Binder design against an ABM domain-containing protein

The target was an ABM domain-containing protein from an Armatimonadota bacterium.

Target sequence: MYVVIRHFKVDPDMIDETAEVAKNKFLPDLVAIPGFKAYYQLHAGEDEIASVSVFADKAGADASERLARQCIEEHLPDVLLEPPVTIEGDVMIEEVAESFITRA

Starting minibinder: SEKLKKIRKELKKEAKELDEKAKKILIKKGKNPEYVDIDASLFKVKGKPTVFLDIFYDPEKSLSEEEVEELEKEIEKIKEKFKKILEKL

Modelled complex:
Amino acid sequence: MYVVIRHFKVDPDMIDETAEVAKNKFLPDLVAIPGFKAYYQLHAGEDEIASVSVFADKAGADASERLARQCIEEHLPDVLLEPPVTIEGDVMIEEVAESFITRA
Amino acid sequence: SEKLKKIRKELKKEAKELDEKAKKILIKKGKNPEYVDIDASLFKVKGKPTVFLDIFYDPEKSLSEEEVEELEKEIEKIKEKFKKILEKL
């Protein structure tokens, strides 16, 4: 299991647009990556977005990073206030509620 | 803009050449070329066009330290090419 956390400092006026782009342009391709498990995008502050992506392995996570770069390049090319920051790694501890799993 | 799109294509062409070179190293060693992937991206950060060179590789299944050192020379060359390409903006 491999997790990618992305942090973006963005133009506050563009927060809602980042969510719309993620839903309409990013997620369709993201969920098709082999080993995709979960995605969460957070409004982390006035000018901050973070995302959490979960994959079976590093190869899927790397494919998601390429896809994220392409999505920013094509659809959000002028919203960033700082270079994106990525934190990623192998999952050491995993715990998921049984009720959360059966919701899908 | 059209100028940014043209510059982006030039940057991606250079990154693709490096990607092909890295994949050839893997093939010569009898390894799967998919264990390395290299691309470039161009988008604005605080209004300034900024290039990102992304190098993805599996350190256990991909390139040896010696092969990584060889690619480091090519990476420095491509960074200088990126600077020259971006000067066209």

All structures and binding outcomes here were computed rather than measured.

Round one tested glutamate in place of both Asp37 and Asp54 of the binder, and predicted binding was far weaker than that of the starting design. The aspartates, on the first and second strands, had formed salt bridges with target Arg66 and Arg69, respectively. Glutamate kept the charge on a longer side chain, but the variant could not be placed reliably, so the cause was unclear.

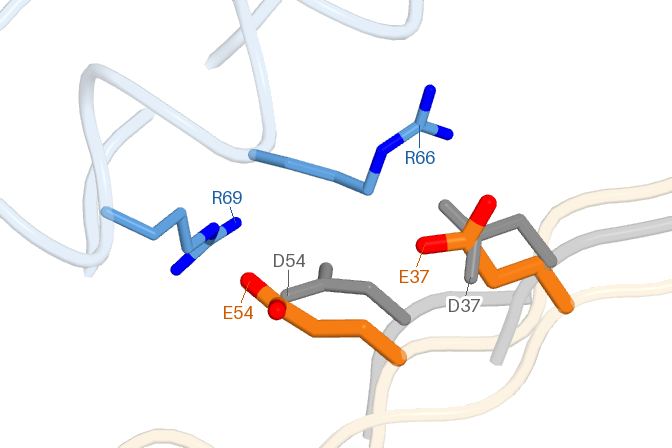
Glutamate in place of binder Asp37 and Asp54, with old side chains gray, new ones orange, and target Arg66 and Arg69 blue. The close-ups each come from a single predicted structure, whose polar contacts are dashed; the text counts only contacts that most of the models share.

In round two, leucine in place of Phe43 and arginine in place of both Lys44 and Asp54 weakened predicted binding. On the binder's first strand, Phe43 had rested against target Ile72, Glu73, Pro77, Leu80 and Pro84, and the smaller leucine lost the prolines. The new arginines paired with target Asp78 and Glu65, but binder position 44 lost its backbone hydrogen bond to target Pro77, and position 54 its salt bridge to target Arg69. The new charge pairs apparently did not compensate.

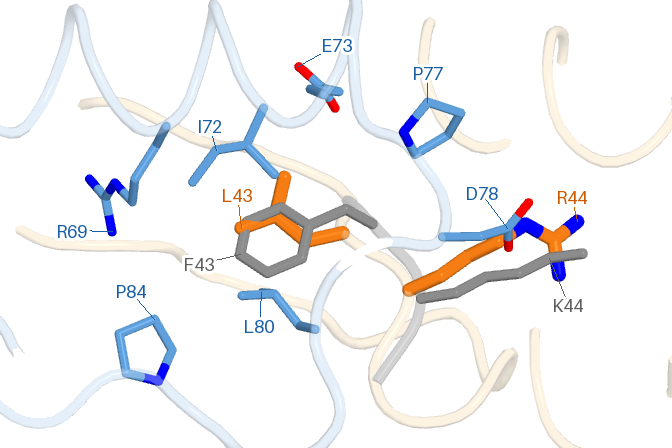
Leucine in place of Phe43 and arginine in place of Lys44, with target Ile72, Pro77, Asp78, Leu80 and Pro84.

The third variant, with leucine in place of Phe43 and tyrosine in place of both Phe52 and Phe56, was modelled as a far weaker binder. On the second strand, Phe52 had contacted target Arg69 and Pro84, and Phe56 target Asp62, Glu65 and Arg66. Burying hydroxyls can be costly, but without a trustworthy complex that effect could not be separated from the loss of the Phe43 ring.

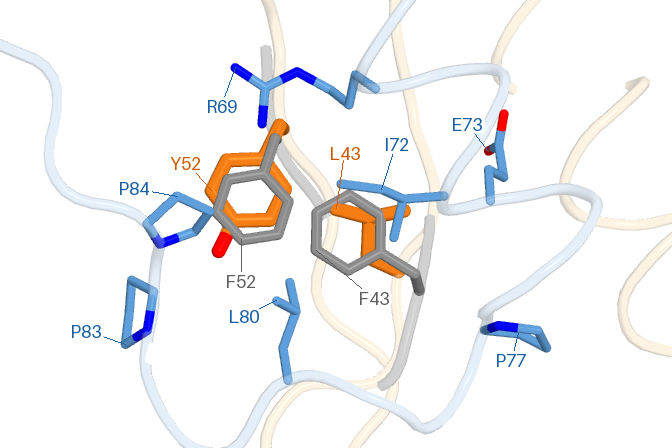
Leucine in place of Phe43 and tyrosine in place of Phe52, with target Arg69, Ile72, Leu80 and Pro84.

Round four evaluated methionine in place of Lys44 and asparagine in place of Asp54, and the prediction was strongly unfavorable. Both edits removed a charge that had complemented the target, at its Asp78 and Arg69. No dependable structure emerged to show whether either loss was responsible.

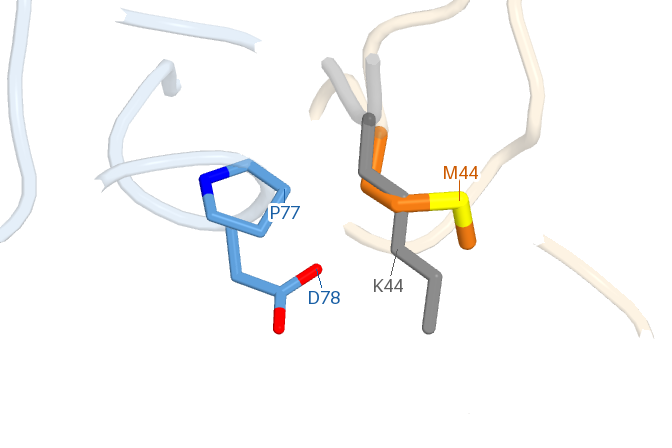
Methionine in place of Lys44, with target Pro77 and Asp78.

For serine in place of Arg8 and leucine in place of Ser41, in round five, the model expected binding to fall sharply. Arg8 had reached from the binder's first helix to form a salt bridge with target Glu73, while Ser41 only grazed target Arg69 and Glu73. A lost bridge or crowding by leucine could have contributed, though the variant's placement was uncertain.

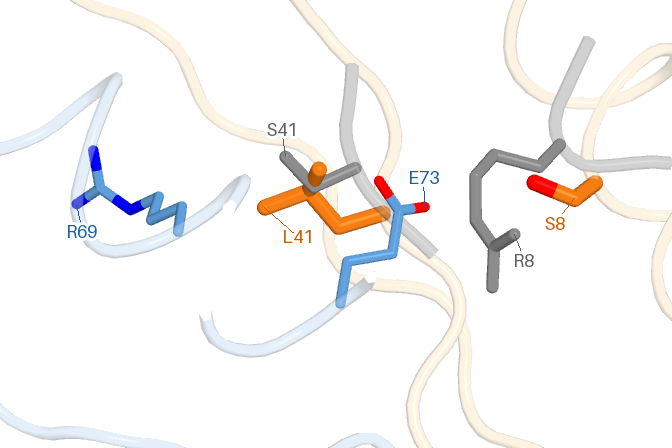
Leucine in place of Ser41 and serine in place of Arg8, with target Arg69 and Glu73.

Round six assessed proline in place of Ala40, alanine in place of Phe43 and isoleucine in place of Phe56, and computed binding was far weaker than that of the parent sequence. The model found no convincing complex. Proline tends to disrupt strands, and alanine could hardly have covered the nonpolar target patch beneath the binder's Phe43, so there was more than one plausible cause.

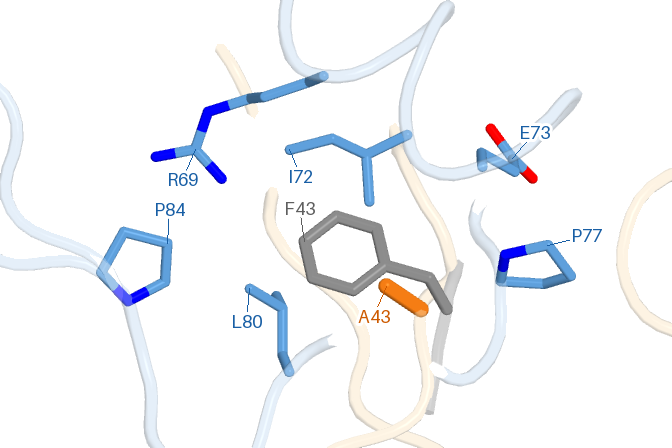
Alanine in place of Phe43, with target Ile72, Glu73, Pro77, Leu80 and Pro84.

In round seven, histidine in place of Arg8 and valine in place of Lys44 greatly weakened predicted binding. Long, positive side chains beside target Glu73 and Asp78 gave way to shorter, largely neutral ones. Poorer charge matching was a reasonable inference, although the new contacts could not be established.

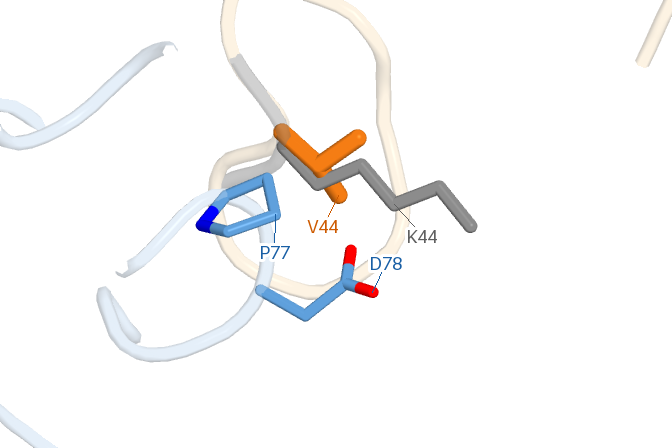
Valine in place of Lys44, with target Pro77 and Asp78.

The eighth variant carried isoleucine in place of Ala40, alanine in place of Ser41, phenylalanine in place of Leu42 and tyrosine in place of Phe56, and was predicted to be a weaker binder. The first three positions ran past target Glu73, to which the backbone of binder Leu42 had been hydrogen bonded. Added bulk may have disturbed that stretch, but the model gave no reliable arrangement to inspect.

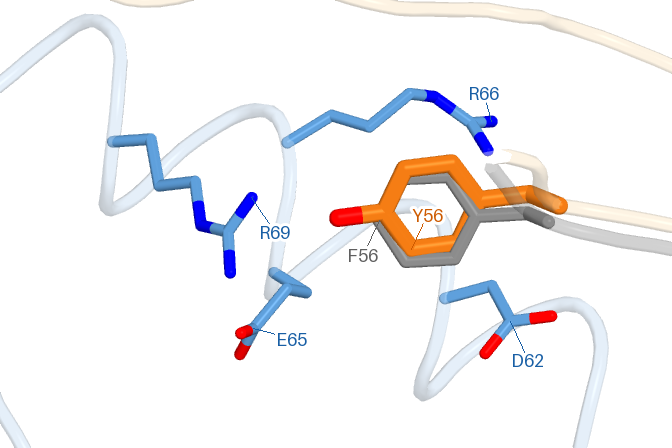
Tyrosine in place of Phe56, with target Asp62, Glu65, Arg66 and Arg69.

Round nine examined histidine in place of Ala40, tryptophan in place of Phe43, asparagine in place of Phe52 and glutamine in place of Phe56, and the computed verdict was unfavorable. One interface ring grew and two became polar amides. That may have spoiled the packing around target Pro84, though the variant's own position remained doubtful.

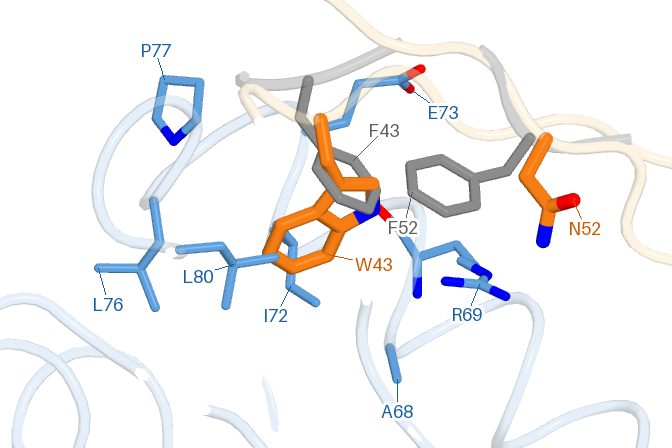
Tryptophan in place of Phe43 and asparagine in place of Phe52, overlaid on the earlier design's pose, with target Arg69, Ile72, Pro77 and Leu80.

With glutamate in place of Asp54 and tryptophan in place of Phe56, in round ten, binding was expected to drop steeply. Both edits enlarged second-strand side chains that had faced the target helix between Asp62 and Arg69. Together they may have crowded it, but there was no credible complex to confirm this.

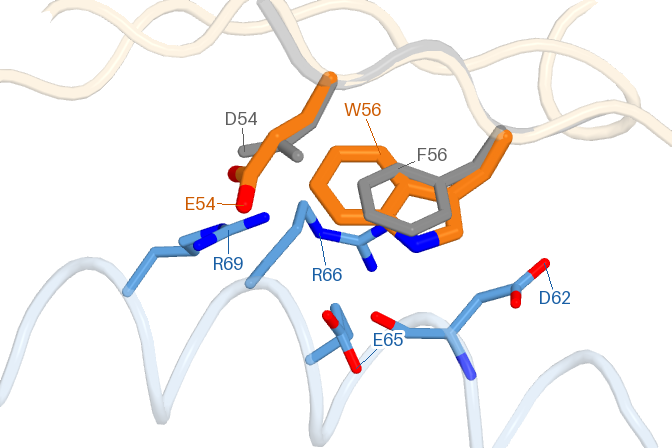
Tryptophan in place of Phe56 and glutamate in place of Asp54, overlaid on the earlier design's pose, with target Asp62, Glu65, Arg66 and Arg69.

Round eleven tested isoleucine in place of Val45, leucine in place of Asp54 and methionine in place of Phe56, and modelled binding was weaker than that of the parent sequence, still the starting design. Isoleucine kept valine's contacts with target Glu82 and Pro83 and added Leu80. Leucine touched target Glu65 and Arg69 but could form no salt bridge, methionine missed target Arg66, and binder Phe52 traded target Arg69 for Pro83. Depriving Arg69 of its polar partner may have outweighed the added packing.

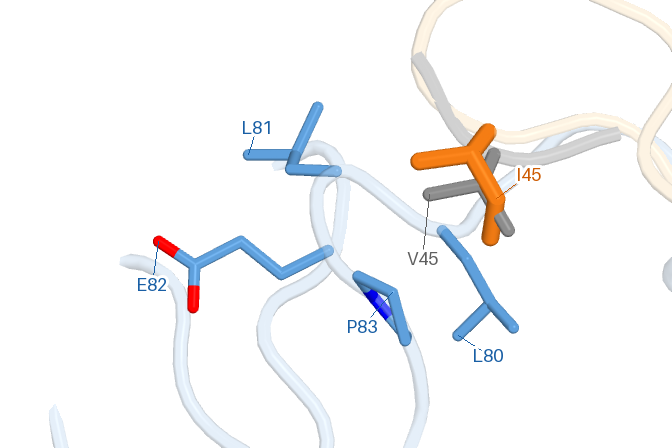
Isoleucine in place of Val45, with target Leu80, Leu81, Glu82 and Pro83.

In round twelve, valine in place of Leu53 and glutamate in place of Asp54 strengthened predicted binding, and both entered the parent sequence. Glutamate kept the salt bridge to target Arg69 despite approaching the like charge of target Glu65, and binder Asp39 gained contact with target Arg66. Neither residue at position 53 touched the target consistently, so any contribution there was presumably indirect. The contacts did not settle which edit helped.

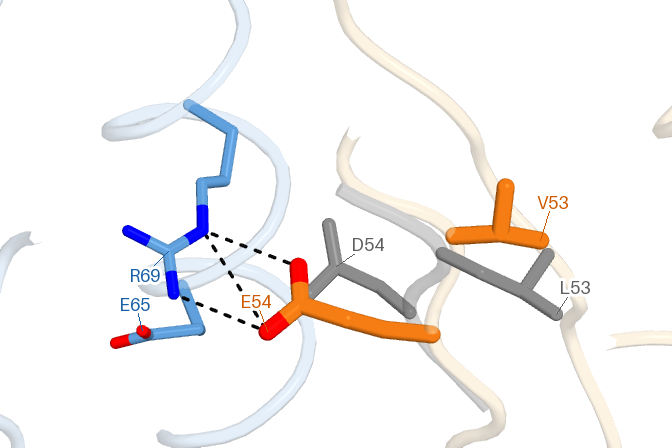
Glutamate in place of Asp54 and valine in place of Leu53, with target Glu65 and Arg69.

The thirteenth variant, with alanine in place of Ser41 and glutamine in place of Leu42, was predicted to bind about as well as the parent sequence and was not kept. Alanine retained contact with target Glu73 and added Arg69. Glutamine preserved the hydrogen bond to target Glu73, understandably, since the binder's backbone made it. Elsewhere, binder Asp39 gained a hydrogen bond to target Gln70, while binder Phe43 lost a contact it had acquired with target Arg69.

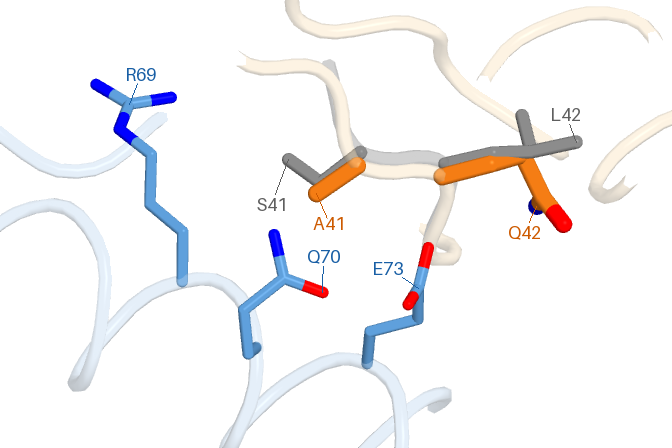
Alanine in place of Ser41 and glutamine in place of Leu42, with target Arg69, Gln70 and Glu73.

Round fourteen evaluated glutamate in place of Lys24, phenylalanine in place of Val45 and tyrosine in place of Phe56, and the prediction was strongly unfavorable. Binder Lys24, on the first helix, had made no lasting target contact. A ring may have fitted poorly where valine had met target Glu82 and Pro83, but the complex was too uncertain to single out any edit.

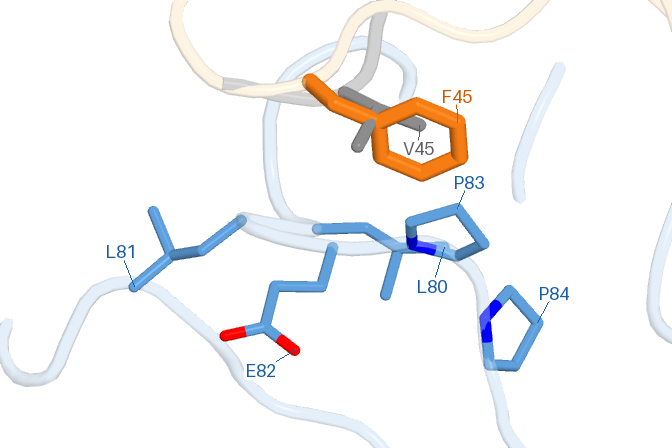
Phenylalanine in place of Val45, with target Leu80 through Pro84.

Round fifteen brought asparagine in place of Asp19, alanine in place of Leu26 and aspartate in place of both Glu54 and Glu66 of the binder, and the model expected binding to rise. All four edits were carried forward. The restored Asp54 held the salt bridge to target Arg69 without the close approach to target Glu65, plausibly easing repulsion. Binder Tyr35 gained contact with target Ala59, and binder Asp39 and Phe43 showed the same changes as in round thirteen. The other three edits lay on the binder's helices without persistent target contacts, though they may have helped indirectly.

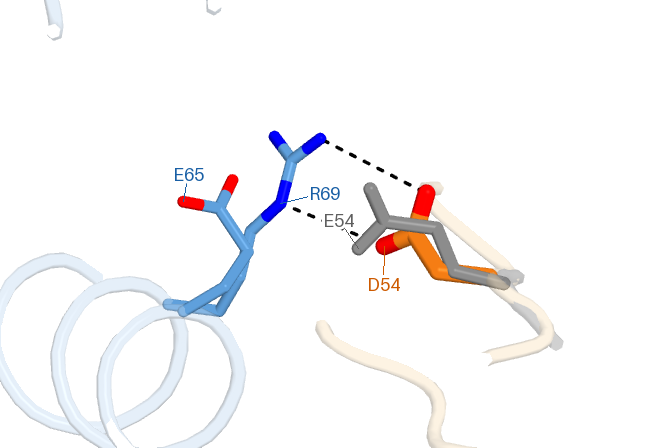
Aspartate in place of Glu54, with target Glu65 and Arg69.

Round sixteen assessed glutamate in place of Asp37, asparagine in place of Asp54 and glycine in place of Phe56, and predicted binding was stronger than that of the parent sequence, which this variant replaced. Glutamate lay against target Arg66 without the former salt bridge, and glycine only brushed the helix that the ring had covered. Asparagine hydrogen bonded to target Arg69, while binder Asp39 left target Gln70 and took over the salt bridge to Arg69. Binder Phe43 and Phe52 lost contact with target Pro84 and Arg69, respectively. The rearranged polar network may have outweighed these losses, perhaps helped by the room glycine left. The same edits at 37 and 54 had appeared in the setbacks of rounds one and four, suggesting that the accompanying edits mattered.

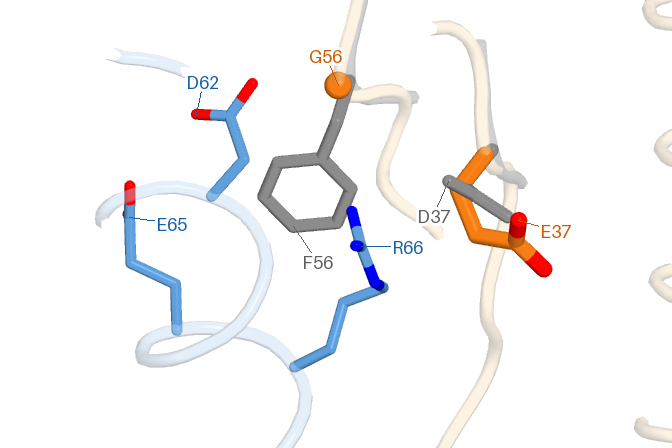
Glycine in place of Phe56 and glutamate in place of Asp37, with target Asp62, Glu65 and Arg66.

In round seventeen, phenylalanine in place of Leu42, leucine in place of Phe43 and alanine in place of Val45 severely weakened computed binding. Smaller side chains at 43 and 45 probably gave up packing against the target loop from Pro77 to Pro83, although the model could not position this variant with confidence.

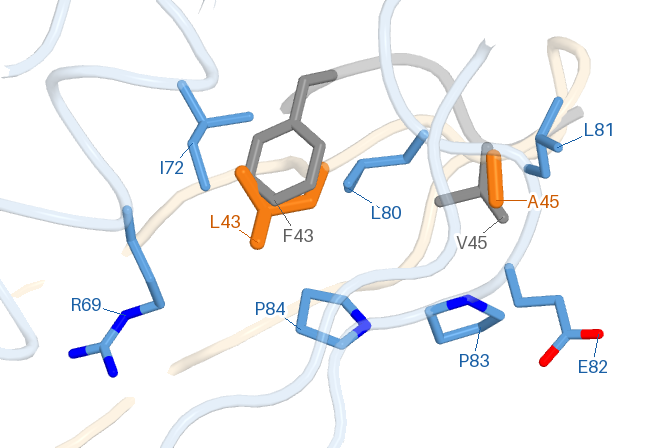
Leucine in place of Phe43 and alanine in place of Val45, with target Ile72, Leu80, Glu82 and Pro83.

The eighteenth variant, with tyrosine in place of both Asp39 and Lys44 and aspartate in place of Asn54, was modelled as a far weaker binder. The tyrosines removed the charges that had paired with target Arg69 and Asp78. Restoring an acid at 54 apparently did not make up for that, and no reliable new contacts could be read.

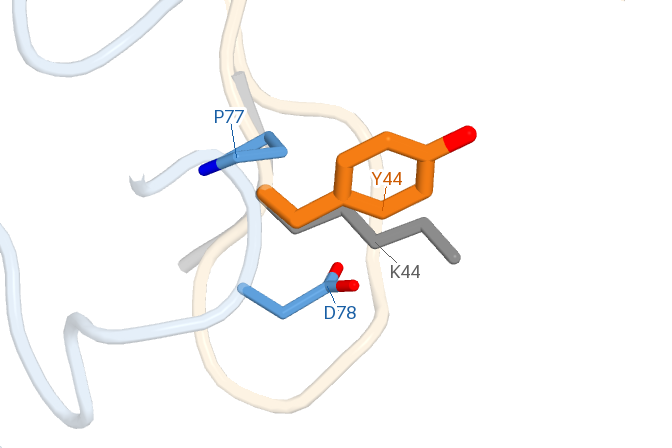
Tyrosine in place of Lys44, with target Pro77 and Asp78.

For glycine in place of Ala40, leucine in place of Val45 and arginine in place of Lys46, in round nineteen, the model expected binding to fall a long way. Leucine kept valine's contacts and added target Leu80. Arginine, in a binder loop, kept the backbone hydrogen bond to target Leu80 and added contact with Leu81. Binder Phe52 lost target Pro84, but the contacts hardly explained so large a drop. Glycine, which like alanine scarcely reached target Glu73, may have loosened the strand.

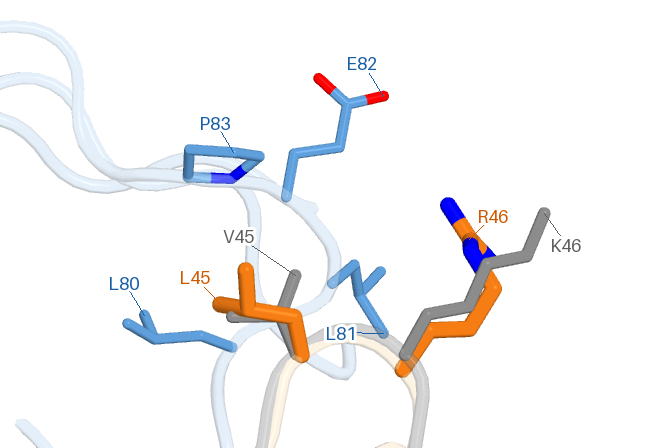
Leucine in place of Val45 and arginine in place of Lys46, with target Leu80 through Pro83.

The best design came from round sixteen, with a confidently modelled interface and far better predicted binding than the start. It differed from the starting binder by Asn19, Ala26, Glu37, Val53, Asn54, Gly56 and Asp66.

Final sequence: SEKLKKIRKELKKEAKELNEKAKKIAIKKGKNPEYVEIDASLFKVKGKPTVFVNIGYDPEKSLSEDEVEELEKEIEKIKEKFKKILEKL

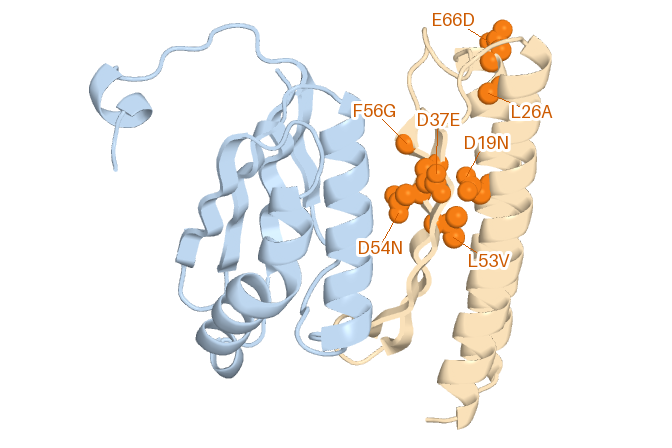
The final complex, with the target pale blue, the binder pale orange and side chains that differ from the start as orange spheres.

The predictions favored a binder whose backbone at positions 42, 44 and 46 hydrogen bonded to target Glu73, Pro77 and Leu80. Along that stretch they favored phenylalanine at 43 against target Ile72, Pro77 and Leu80, lysine at 44 beside target Asp78, and a compact valine at 45 against target Glu82 and Pro83. Binder Phe52 covered target Pro84, and binder Arg8 and Lys12 supplied positive charge to target Glu73. Every round that altered binder position 8, 40, 43, 44, 45 or 52 lowered predicted binding, although none tested an edit alone.

The surface facing target Arg66 and Arg69 allowed more change. There the predictions favored a polar partner for Arg69 at binder position 54, either an acid or, in the best combination, asparagine alongside Asp39, Glu37 and Gly56. They disfavored combinations that put leucine or arginine at 54, enlarged the ring at 56, replaced the phenylalanine at 43, or removed the positive charges facing target Glu73 and Asp78.